Side-chain substitutions in an antibody Fv against the Fusibacter protease Prp

Target, the ribosomal-processing cysteine protease Prp from Fusibacter: MIKVIFATARNHFSGIKVTGHAYSDEPGRDLVCAAVSTLSQTLLNAIEVVGKIPEEEMLCQVEKGYLKFSIDSKWQSDSLDLVFKTILIGIEGIERTYPEYVKHIIKEVHEDVENF

Starting Fv, heavy chain (HC) and light chain (LC) variable domains: VH: EVQLQQSGPELVQPGASVKISCKTSGYTPNSDYIHWVKQSHGKSLEWIGGIDGDDNDISYKQSFKDKATLTVDKSSSTAYMELNSLTSEDSAVYYCATYNYDYWGQGTLVTVSA VL: DILLTQSPAILSVSPGERVSFSCRASQSVVIFLHWFQQRINGSPRLLIEYAKYLQSGIPSRFSGSGSGTDFTLTINSVESEDIADYYCQQRLSEPWTFGSGTKLEIK

The predicted pose of the binder on its target:
Amino acid sequence: MIKVIFATARNHFSGIKVTGHAYSDEPGRDLVCAAVSTLSQTLLNAIEVVGKIPEEEMLCQVEKGYLKFSIDSKWQSDSLDLVFKTILIGIEGIERTYPEYVKHIIKEVHEDVENF
Amino acid sequence: EVQLQQSGPELVQPGASVKISCKTSGYTPNSDYIHWVKQSHGKSLEWIGGIDGDDNDISYKQSFKDKATLTVDKSSSTAYMELNSLTSEDSAVYYCATYNYDYWGQGTLVTVSA
Amino acid sequence: DILLTQSPAILSVSPGERVSFSCRASQSVVIFLHWFQQRINGSPRLLIEYAKYLQSGIPSRFSGSGSGTDFTLTINSVESEDIADYYCQQRLSEPWTFGSGTKLEIK
């Protein structure tokens, strides 16, 4: 099961975490992993471009089967929310088609936007 | 098919605690995630929180963070909600539901007597 | 919190009539709006996911439409078994919220 967490803080999106996409050889999982990876990478690239966020302030952790990204509250905006919502629509579409392989959670973070 | 069986009705005194169970039988994708929902008499539904039985990740509505405690016993496929420091405002029917809300328990009536 | 306003509070119609339920969100929920039926003494029953996708086993007389802030559930020919309360729910932003409901009565 790939788990995709979208974080929110102060009524704006603040990050994404993707876990679990390296643990199965089941048929169709490779396609779902590729689709989720494409959407998550698109999200990171689009946030950097749309937000004009310095590369060093893109708080990203990438390991095998793990991606976590967050932005400081000073970068949050309605424009970035639109980017997050667009990717969320894509993730939901994959989940609706492949419910055994993907689930998403939208989680409010109350303190440090990196703690989710 | 998936079924969620909740524990029976509770009549309790103010200040007490109650622990409601929700046992899942059958399987569907995401059946290990359980939402808890409150419905006061004649009123709408209110989300309390949810728990992912796969990794014990928990989300609470802020107003319930100090009222409710969600747990899961994966070996018995049973989720639990404990409500503490009960008042008359906690009298309601409490439901459990699966991740997509496509399966619901029958509800557990909690009555807090004055 | 995203407020969902349902109107009217009560719909009273004759069998065979077309009826529409309104749900308005205080801010855009995109397509993350779902509809539930609750009969007297029953648990909620999911009718429609993501504004328009009819759940398996739900009669085709039910349909949903809308996006953003304005959503509609429609029953194109009401039957006596449709007597129930109807709720909308948003799942875009925690906490997940439900509307106040619309009661359907049959004359």

The site combined a helical face, carrying Lys85, Leu88, Ile89, Glu92, Glu95 and Arg96, with a strand surface made of Lys3, Phe13 and Val102 through Glu108. Met1, Pro99 and Glu100 lay in adjoining loops. In the starting model, the aspartates of CDR-H2 paired with Lys3, Lys103 and Lys107, CDR-L1 and CDR-L2 covered the helical face, and CDR-H3 and CDR-L3 lay along the strand.

Antibody residues are marked HC or LC and numbered sequentially along each chain, while unmarked residues belong to the target. All structures and outcomes came from computation, and none was measured in an experiment. Each candidate was built from, and compared with, the best design up to that point, called the parent sequence.

1. The first candidate combined HC Asp52 to Asn, LC Leu92 to Phe and LC Glu94 to Tyr. It underperformed badly in silico, and the starting design remained the parent sequence. HC Asp52 had formed salt bridges with Lys3 and Lys103, LC Leu92 had grazed Lys85, Leu88 and Ile106, and LC Glu94 had rested against Ile106 and Lys107 while hydrogen bonding to the Glu108 backbone. The new complex could not be modelled reliably. Removing two negative charges from a lysine-rich site may have been costly, but the three effects could not be separated.

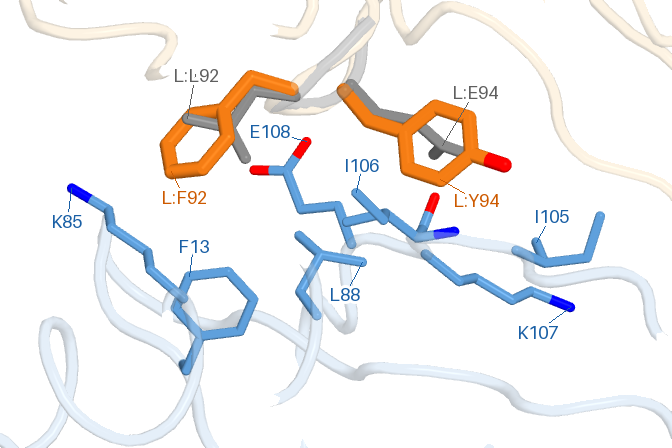
LC Glu94 to Tyr and LC Leu92 to Phe, laid onto the parent sequence's pose near Phe13, Lys85, Leu88 and Ile105 through Glu108, with old side chains in gray, new ones in orange and target residues in blue. In every panel, a dashed line is a polar contact in that particular model; the text counts only contacts that most of the models share.

2. HC Pro29 to Tyr, together with LC Tyr50 to Ser, gave a better predicted binder, which became the parent sequence. HC Tyr29 lay against Pro99 and Glu100, just as the proline had. LC Ser50 hydrogen bonded to Glu92, where the tyrosine had only leaned on it, and LC Tyr53 gained a hydrogen bond to Arg96. A small hydroxyl side chain plausibly suited this charged patch, although neither substitution was tested alone. The gain came despite new like-charge approaches, of LC Glu49 to Glu92 and of LC Glu94 to Glu108.

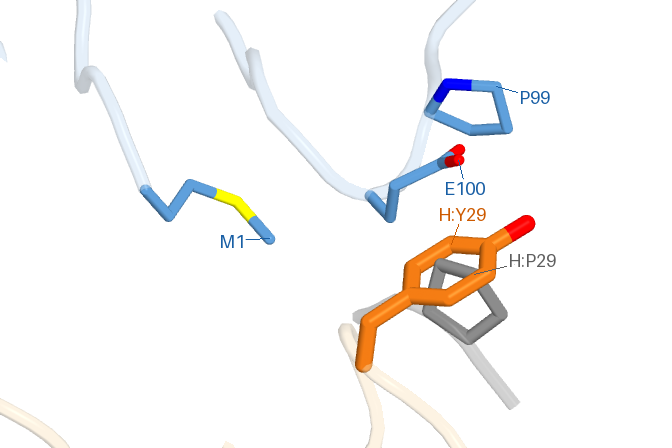
HC Pro29 to Tyr, with target Met1, Pro99 and Glu100.

3. With HC Asp52 to Asn and LC Leu92 to Ser, predicted affinity was lower, and the parent sequence was kept. LC Ser92 found a hydrogen bond to Lys85, but HC Asn52 lost the salt bridges to Lys3 and Lys103 and merely brushed Ile105. The pose shifted, and HC Asp55 switched from Lys3 to Lys107. Asparagine has nearly the shape of aspartate without its charge, so the charge may have helped hold the loop in register, though the serine could also have contributed.

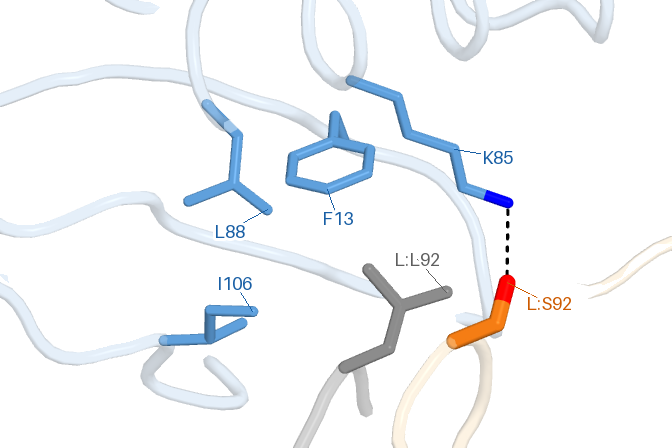
LC Leu92 to Ser, with target Phe13, Lys85, Leu88 and Ile106.

4. Pairing HC Asp55 to Ala with LC Glu94 to Phe left predicted affinity essentially unchanged, and neither substitution was carried forward. The alanine gave up the salt bridge to Lys3, while HC Asp52 and HC Asp54 both lost theirs to Lys103. LC Phe94 spread over Ile106, Lys107 and Glu108, losing the backbone hydrogen bond but also removing the like-charge approach to Glu108. Gains and losses may have cancelled.

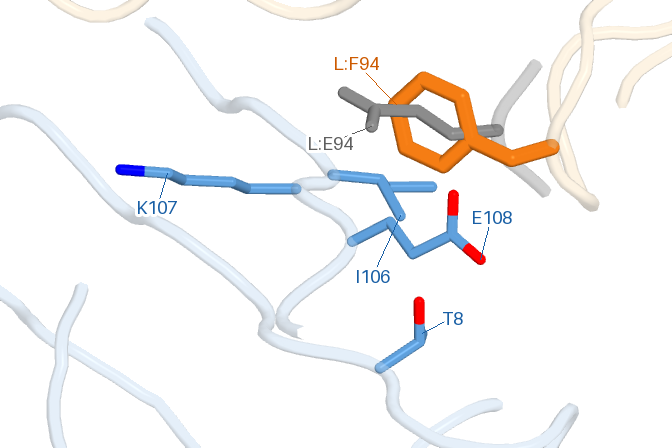
LC Glu94 to Phe, with target Thr8, Ile106, Lys107 and Glu108.

5. A candidate carrying HC Tyr29 to Thr, HC Asp57 to Trp and LC Leu92 to Phe performed about as well as the parent sequence in silico and did not replace it. HC Trp57 traded salt bridges with Lys3 and Lys107 for packing against Lys107, Val109, Asn115 and Phe116. HC Thr29 met Met1 instead of Pro99 and Glu100, and LC Phe92 leaned on Lys85. In the shifted pose, HC Asp52 paired with Lys107 and HC Asp54 with Lys3, so other aspartates may have covered for the missing one.

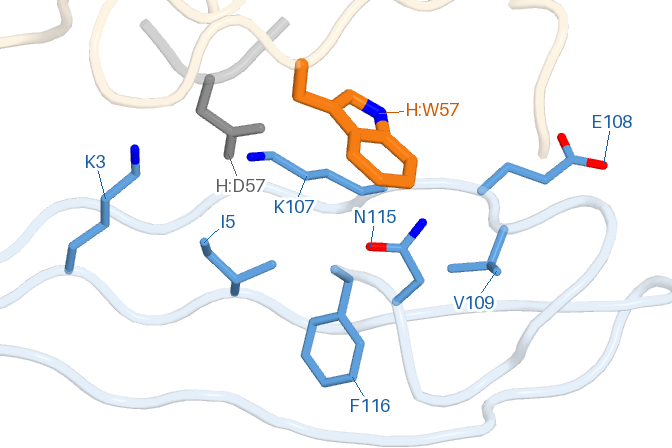
HC Asp57 to Trp, with target Lys3, Ile5, Lys107, Glu108, Val109, Asn115 and Phe116.

6. The single substitution LC Pro95 to Val strongly outperformed the parent sequence in silico and was carried forward. Neither residue made lasting contact with the target, and the only new contact was between LC Ile31 and Ile89. The contacts did not explain so large a gain. Proline restricts the backbone, so replacing it may have let CDR-L3 settle differently.

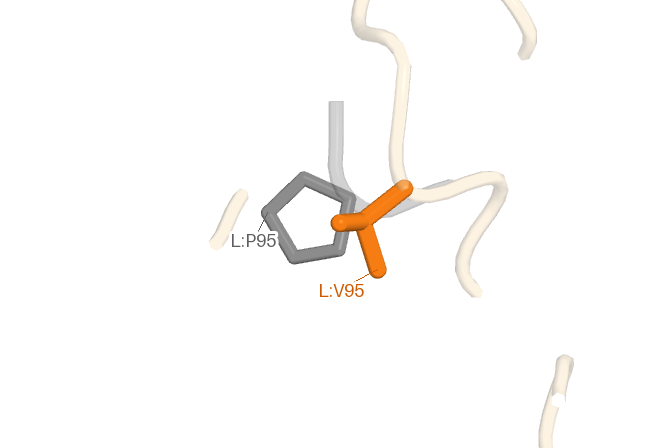
LC Pro95 to Val, with no target residue near enough to be drawn.

7. The next candidate made the substitutions HC Asp52 to Gln, LC Phe32 to Ala and LC Ser93 to Glu. It was a far poorer predicted binder and was dropped. No trustworthy model of the complex emerged, so only the old contacts could be read. HC Asp52 had bridged Lys3 and Lys103, LC Phe32 had covered Leu88, Ile89 and Glu92, and LC Ser93 had lightly touched Ile106. Losing either the charge or the aromatic cover could have been damaging, as could placing a carboxylate beside an isoleucine.

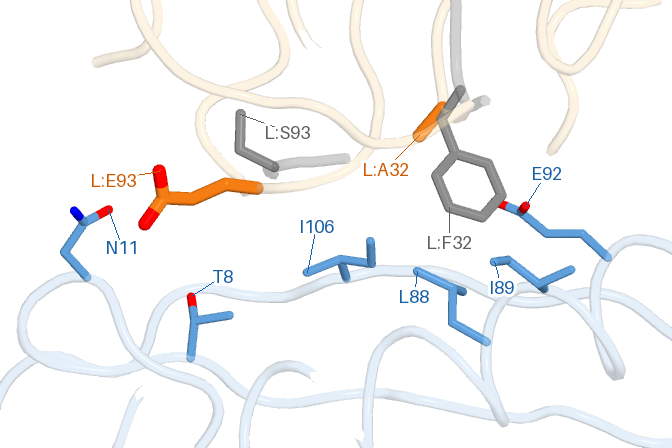
LC Phe32 to Ala and LC Ser93 to Glu, with target Thr8, Asn11, Leu88, Ile89, Glu92 and Ile106.

8. LC Ser50 to Tyr was combined with LC Leu92 to Phe, and predicted affinity was much lower, so neither was kept. Locally, both residues gained contact. LC Tyr50 retained the hydrogen bond to Glu92 and pressed against Glu92 and Arg96, while LC Phe92 sat against Phe13, Lys85 and Leu88, which the leucine had only skimmed. However, LC Val30 lost Lys85 and LC Ile31 lost Ile89. The added bulk may have eased CDR-L1 away from the helical face.

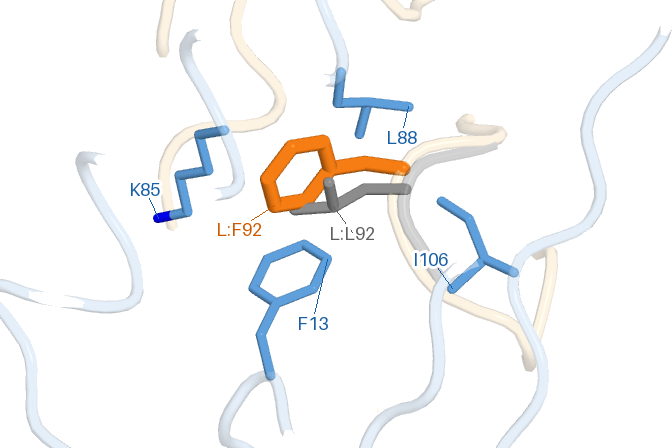
LC Leu92 to Phe, with target Phe13, Lys85, Leu88 and Ile106.

9. On its own, HC Asp55 to Ile underperformed by a wide margin in silico, and the parent sequence stood. The salt bridge to Lys3 gave way to glancing contact with Lys3 and Ile5. HC Asp54 moved from Lys103 to Lys3, HC Asp57 lost Lys3, and LC Ile31 lost Ile89. Alanine had been tolerated here in candidate 4, albeit alongside another substitution, so a bulky branched side chain in this polar loop probably mattered beyond the loss of charge.

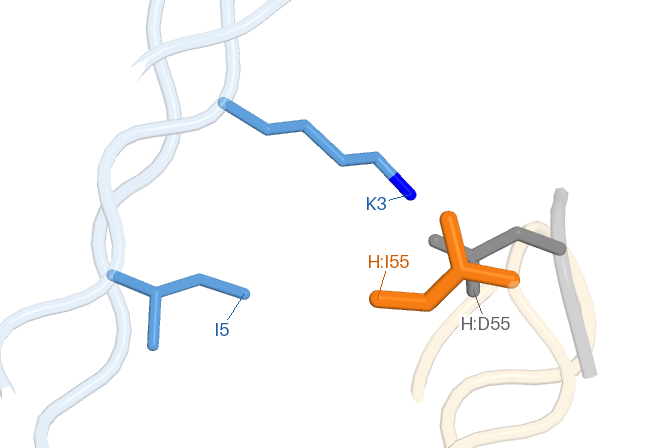
HC Asp55 to Ile, with target Lys3 and Ile5.

10. HC Ile58 to Val made no appreciable difference to predicted affinity and was not adopted. Both residues hydrogen bonded to Lys107 through their own backbone. Shortening the side chain by a carbon left that interaction intact, which likely explained the neutral result.

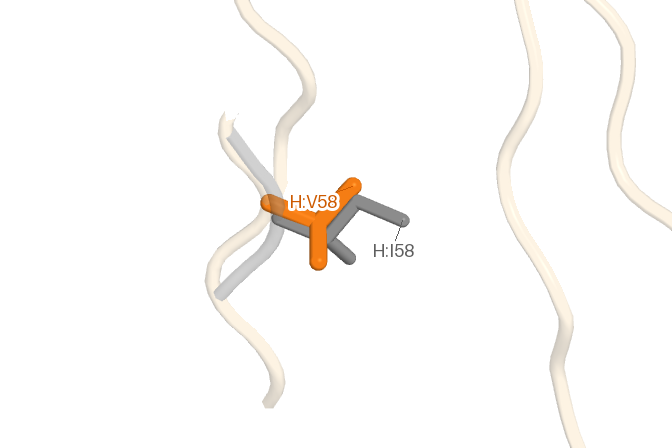
HC Ile58 to Val, with no target residue within drawing distance.

11. Changing HC Tyr99 to Asp produced a much poorer predicted binder, which was set aside. The tyrosine had lain against Glu95 and Lys103 and hydrogen bonded to both Glu95 and the His104 backbone. The aspartate reached only Lys103 and formed a salt bridge there, while HC Asp52 and HC Asp54 lost their bridges to that lysine and HC Tyr33 lost Ile105. The new charge apparently competed for a lysine that was already served, without replacing the ring's reach or hydrogen bonds.

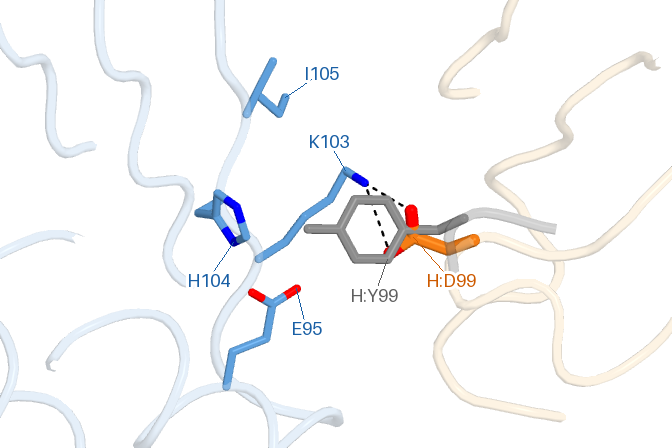
HC Tyr99 to Asp, with target Glu95, Lys103, His104 and Ile105.

12. HC Tyr29 to Pro, LC Leu92 to Phe and LC Trp96 to Gln were made together. The candidate outperformed the parent sequence in silico and took its place. HC Pro29 kept the contacts with Pro99 and Glu100, and LC Phe92 settled against Phe13, Lys85 and Leu88, this time without CDR-L1 losing contact. LC Gln96, like the tryptophan in the parent sequence, had no persistent target partner, but nearby LC Glu94 gained a salt bridge to Lys107. No substitution could be credited individually. Still, the result suggested that the trouble in candidate 8 lay with LC Tyr50 or with that combination.

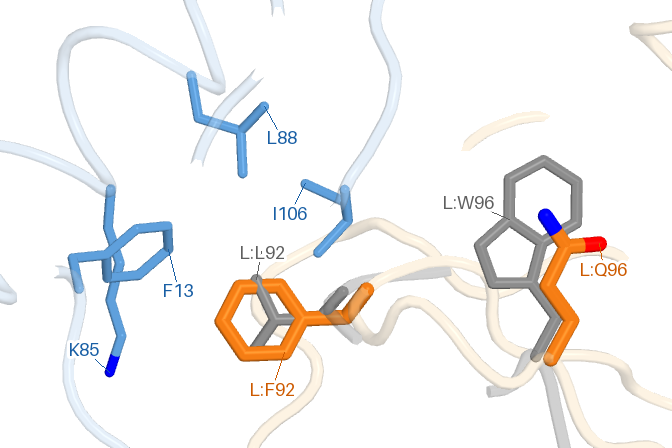
LC Leu92 to Phe and LC Trp96 to Gln, with target Phe13, Lys85, Leu88 and Ile106.

13. For LC Glu94 to Trp, predicted affinity was lower, so the glutamate stayed. The tryptophan covered Ile106, Lys107 and Glu108 but formed neither the salt bridge to Lys107 nor the hydrogen bond to the Glu108 backbone. HC Ile58 and HC Ser59 also lost their hydrogen bonds to Lys107. Phenylalanine had been tolerated in candidate 4, when the glutamate had no salt bridge to lose. The larger ring may now have disrupted a more developed polar network.

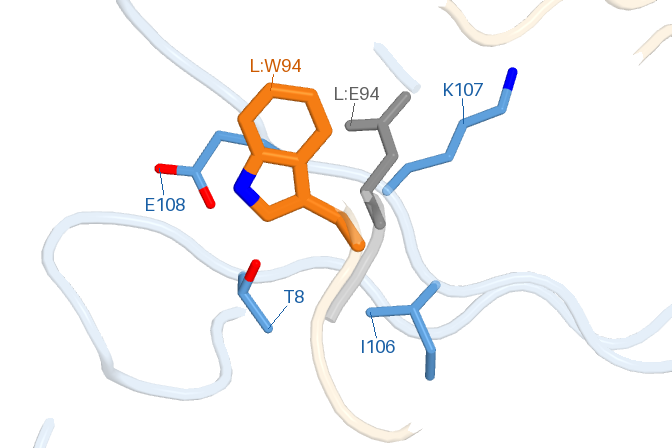
LC Glu94 to Trp, with target Thr8, Ile106, Lys107 and Glu108.

14. HC Asp55 to Lys yielded a poorer predicted binder and was not retained. The new lysine lay alongside Lys3, replacing a salt bridge with simple packing. HC Asp54 lost its bridge to Lys103, and HC Asp57 and HC Ser59 lost their bonds to Lys107. A long, positively charged side chain probably unsettled an acidic loop that faced a cluster of lysines.

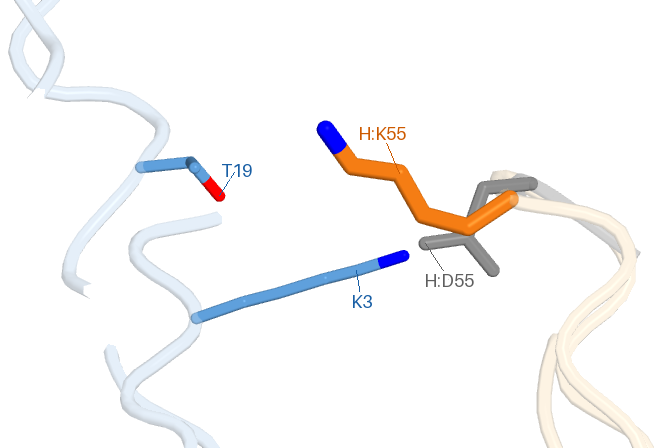
HC Asp55 to Lys, with target Lys3 and Thr19.

15. The combination of HC Pro29 to Ile, LC Arg91 to Lys and LC Glu94 to Asp underperformed in silico, leaving the parent sequence in place. HC Ile29 lost Pro99 and only brushed Glu100, while LC Lys91 touched Ile106 as faintly as the arginine had. LC Asp94 kept the hydrogen bond to the Glu108 backbone but not the salt bridge to Lys107, perhaps because it was too short. Either the weaker loop packing or the missing bridge could have accounted for the decline.

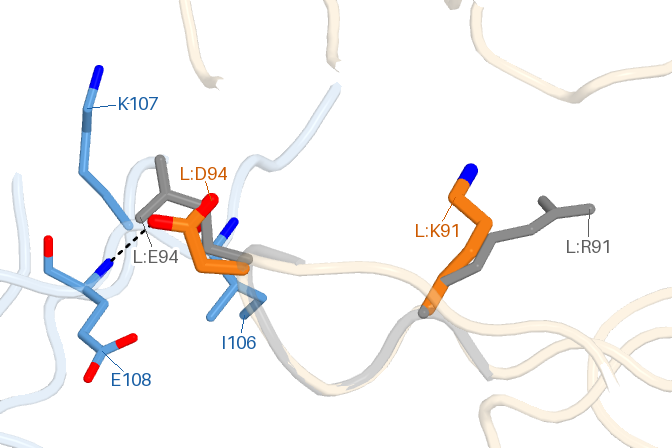
LC Glu94 to Asp and LC Arg91 to Lys, with target Ile106, Lys107 and Glu108.

16. With HC Tyr33 to Ile, HC Tyr99 to Ile and LC Phe92 to Val, the candidate was a poorer predicted binder, and the parent sequence was retained. HC Ile33 contacted Lys103 instead of Ile105. HC Ile99 lost the hydrogen bonds to Glu95 and His104 and made only faint contact, while LC Val92 withdrew from Phe13, Lys85 and Leu88 and just grazed Ile106. Hydrophobic character alone seemed insufficient to replace these rings, though their separate contributions were unresolved.

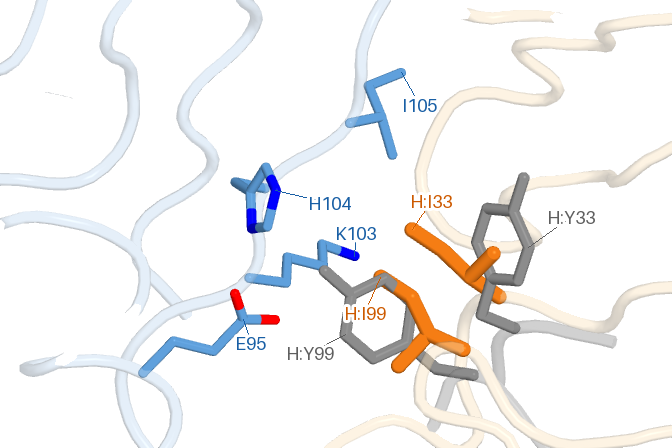
HC Tyr99 to Ile and HC Tyr33 to Ile, with target Glu95, Lys103, His104 and Ile105.

Candidate 12 was the best design overall and a far better predicted binder than the start, with a confidently modelled interface. It carried LC Tyr50 to Ser, LC Leu92 to Phe, LC Pro95 to Val and LC Trp96 to Gln, while the HC had returned to its starting sequence.

Final Fv: VH: EVQLQQSGPELVQPGASVKISCKTSGYTPNSDYIHWVKQSHGKSLEWIGGIDGDDNDISYKQSFKDKATLTVDKSSSTAYMELNSLTSEDSAVYYCATYNYDYWGQGTLVTVSA VL: DILLTQSPAILSVSPGERVSFSCRASQSVVIFLHWFQQRINGSPRLLIESAKYLQSGIPSRFSGSGSGTDFTLTINSVESEDIADYYCQQRFSEVQTFGSGTKLEIK

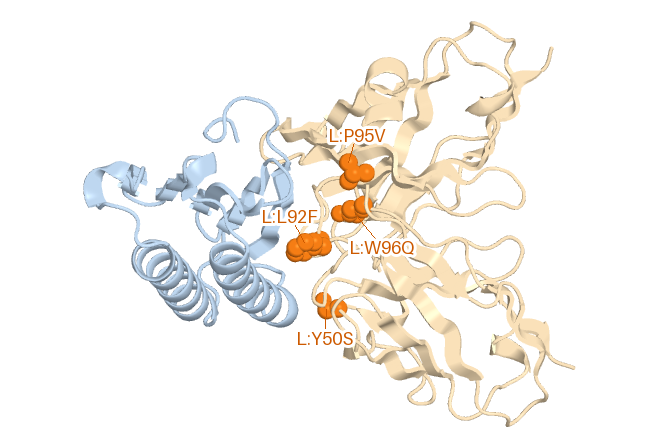
The whole final complex, with the target in pale blue, the antibody in pale orange and the side chains that differ from the start as orange spheres.

On the strand side of this target, the predictions favored an acidic CDR-H2 facing Lys3, Lys103 and Lys107. Every candidate that replaced HC Asp52 fared worse, although none changed it alone, whereas HC Asp55 and HC Asp57 could each be replaced in one combination without net cost. The predictions also favored tyrosine at HC 99, spanning Glu95, Lys103 and the His104 backbone, and glutamate at LC 94, reaching both Lys107 and the Glu108 backbone.

On the helical side, the favored arrangement had LC Val30, LC Ile31 and LC Phe32 over the patch around Leu88 and Ile89, a phenylalanine at LC 92 beside Phe13, and a small hydrogen-bonding residue at LC 50 facing Glu92. That evidence came mostly from combined substitutions. The clearest isolated gain came from valine in place of proline at LC 95, away from direct contact. The predictions argued against isoleucine or lysine at HC 55, aspartate at HC 99 and tryptophan at LC 94, each of which cost its neighbours contacts as well as losing its own.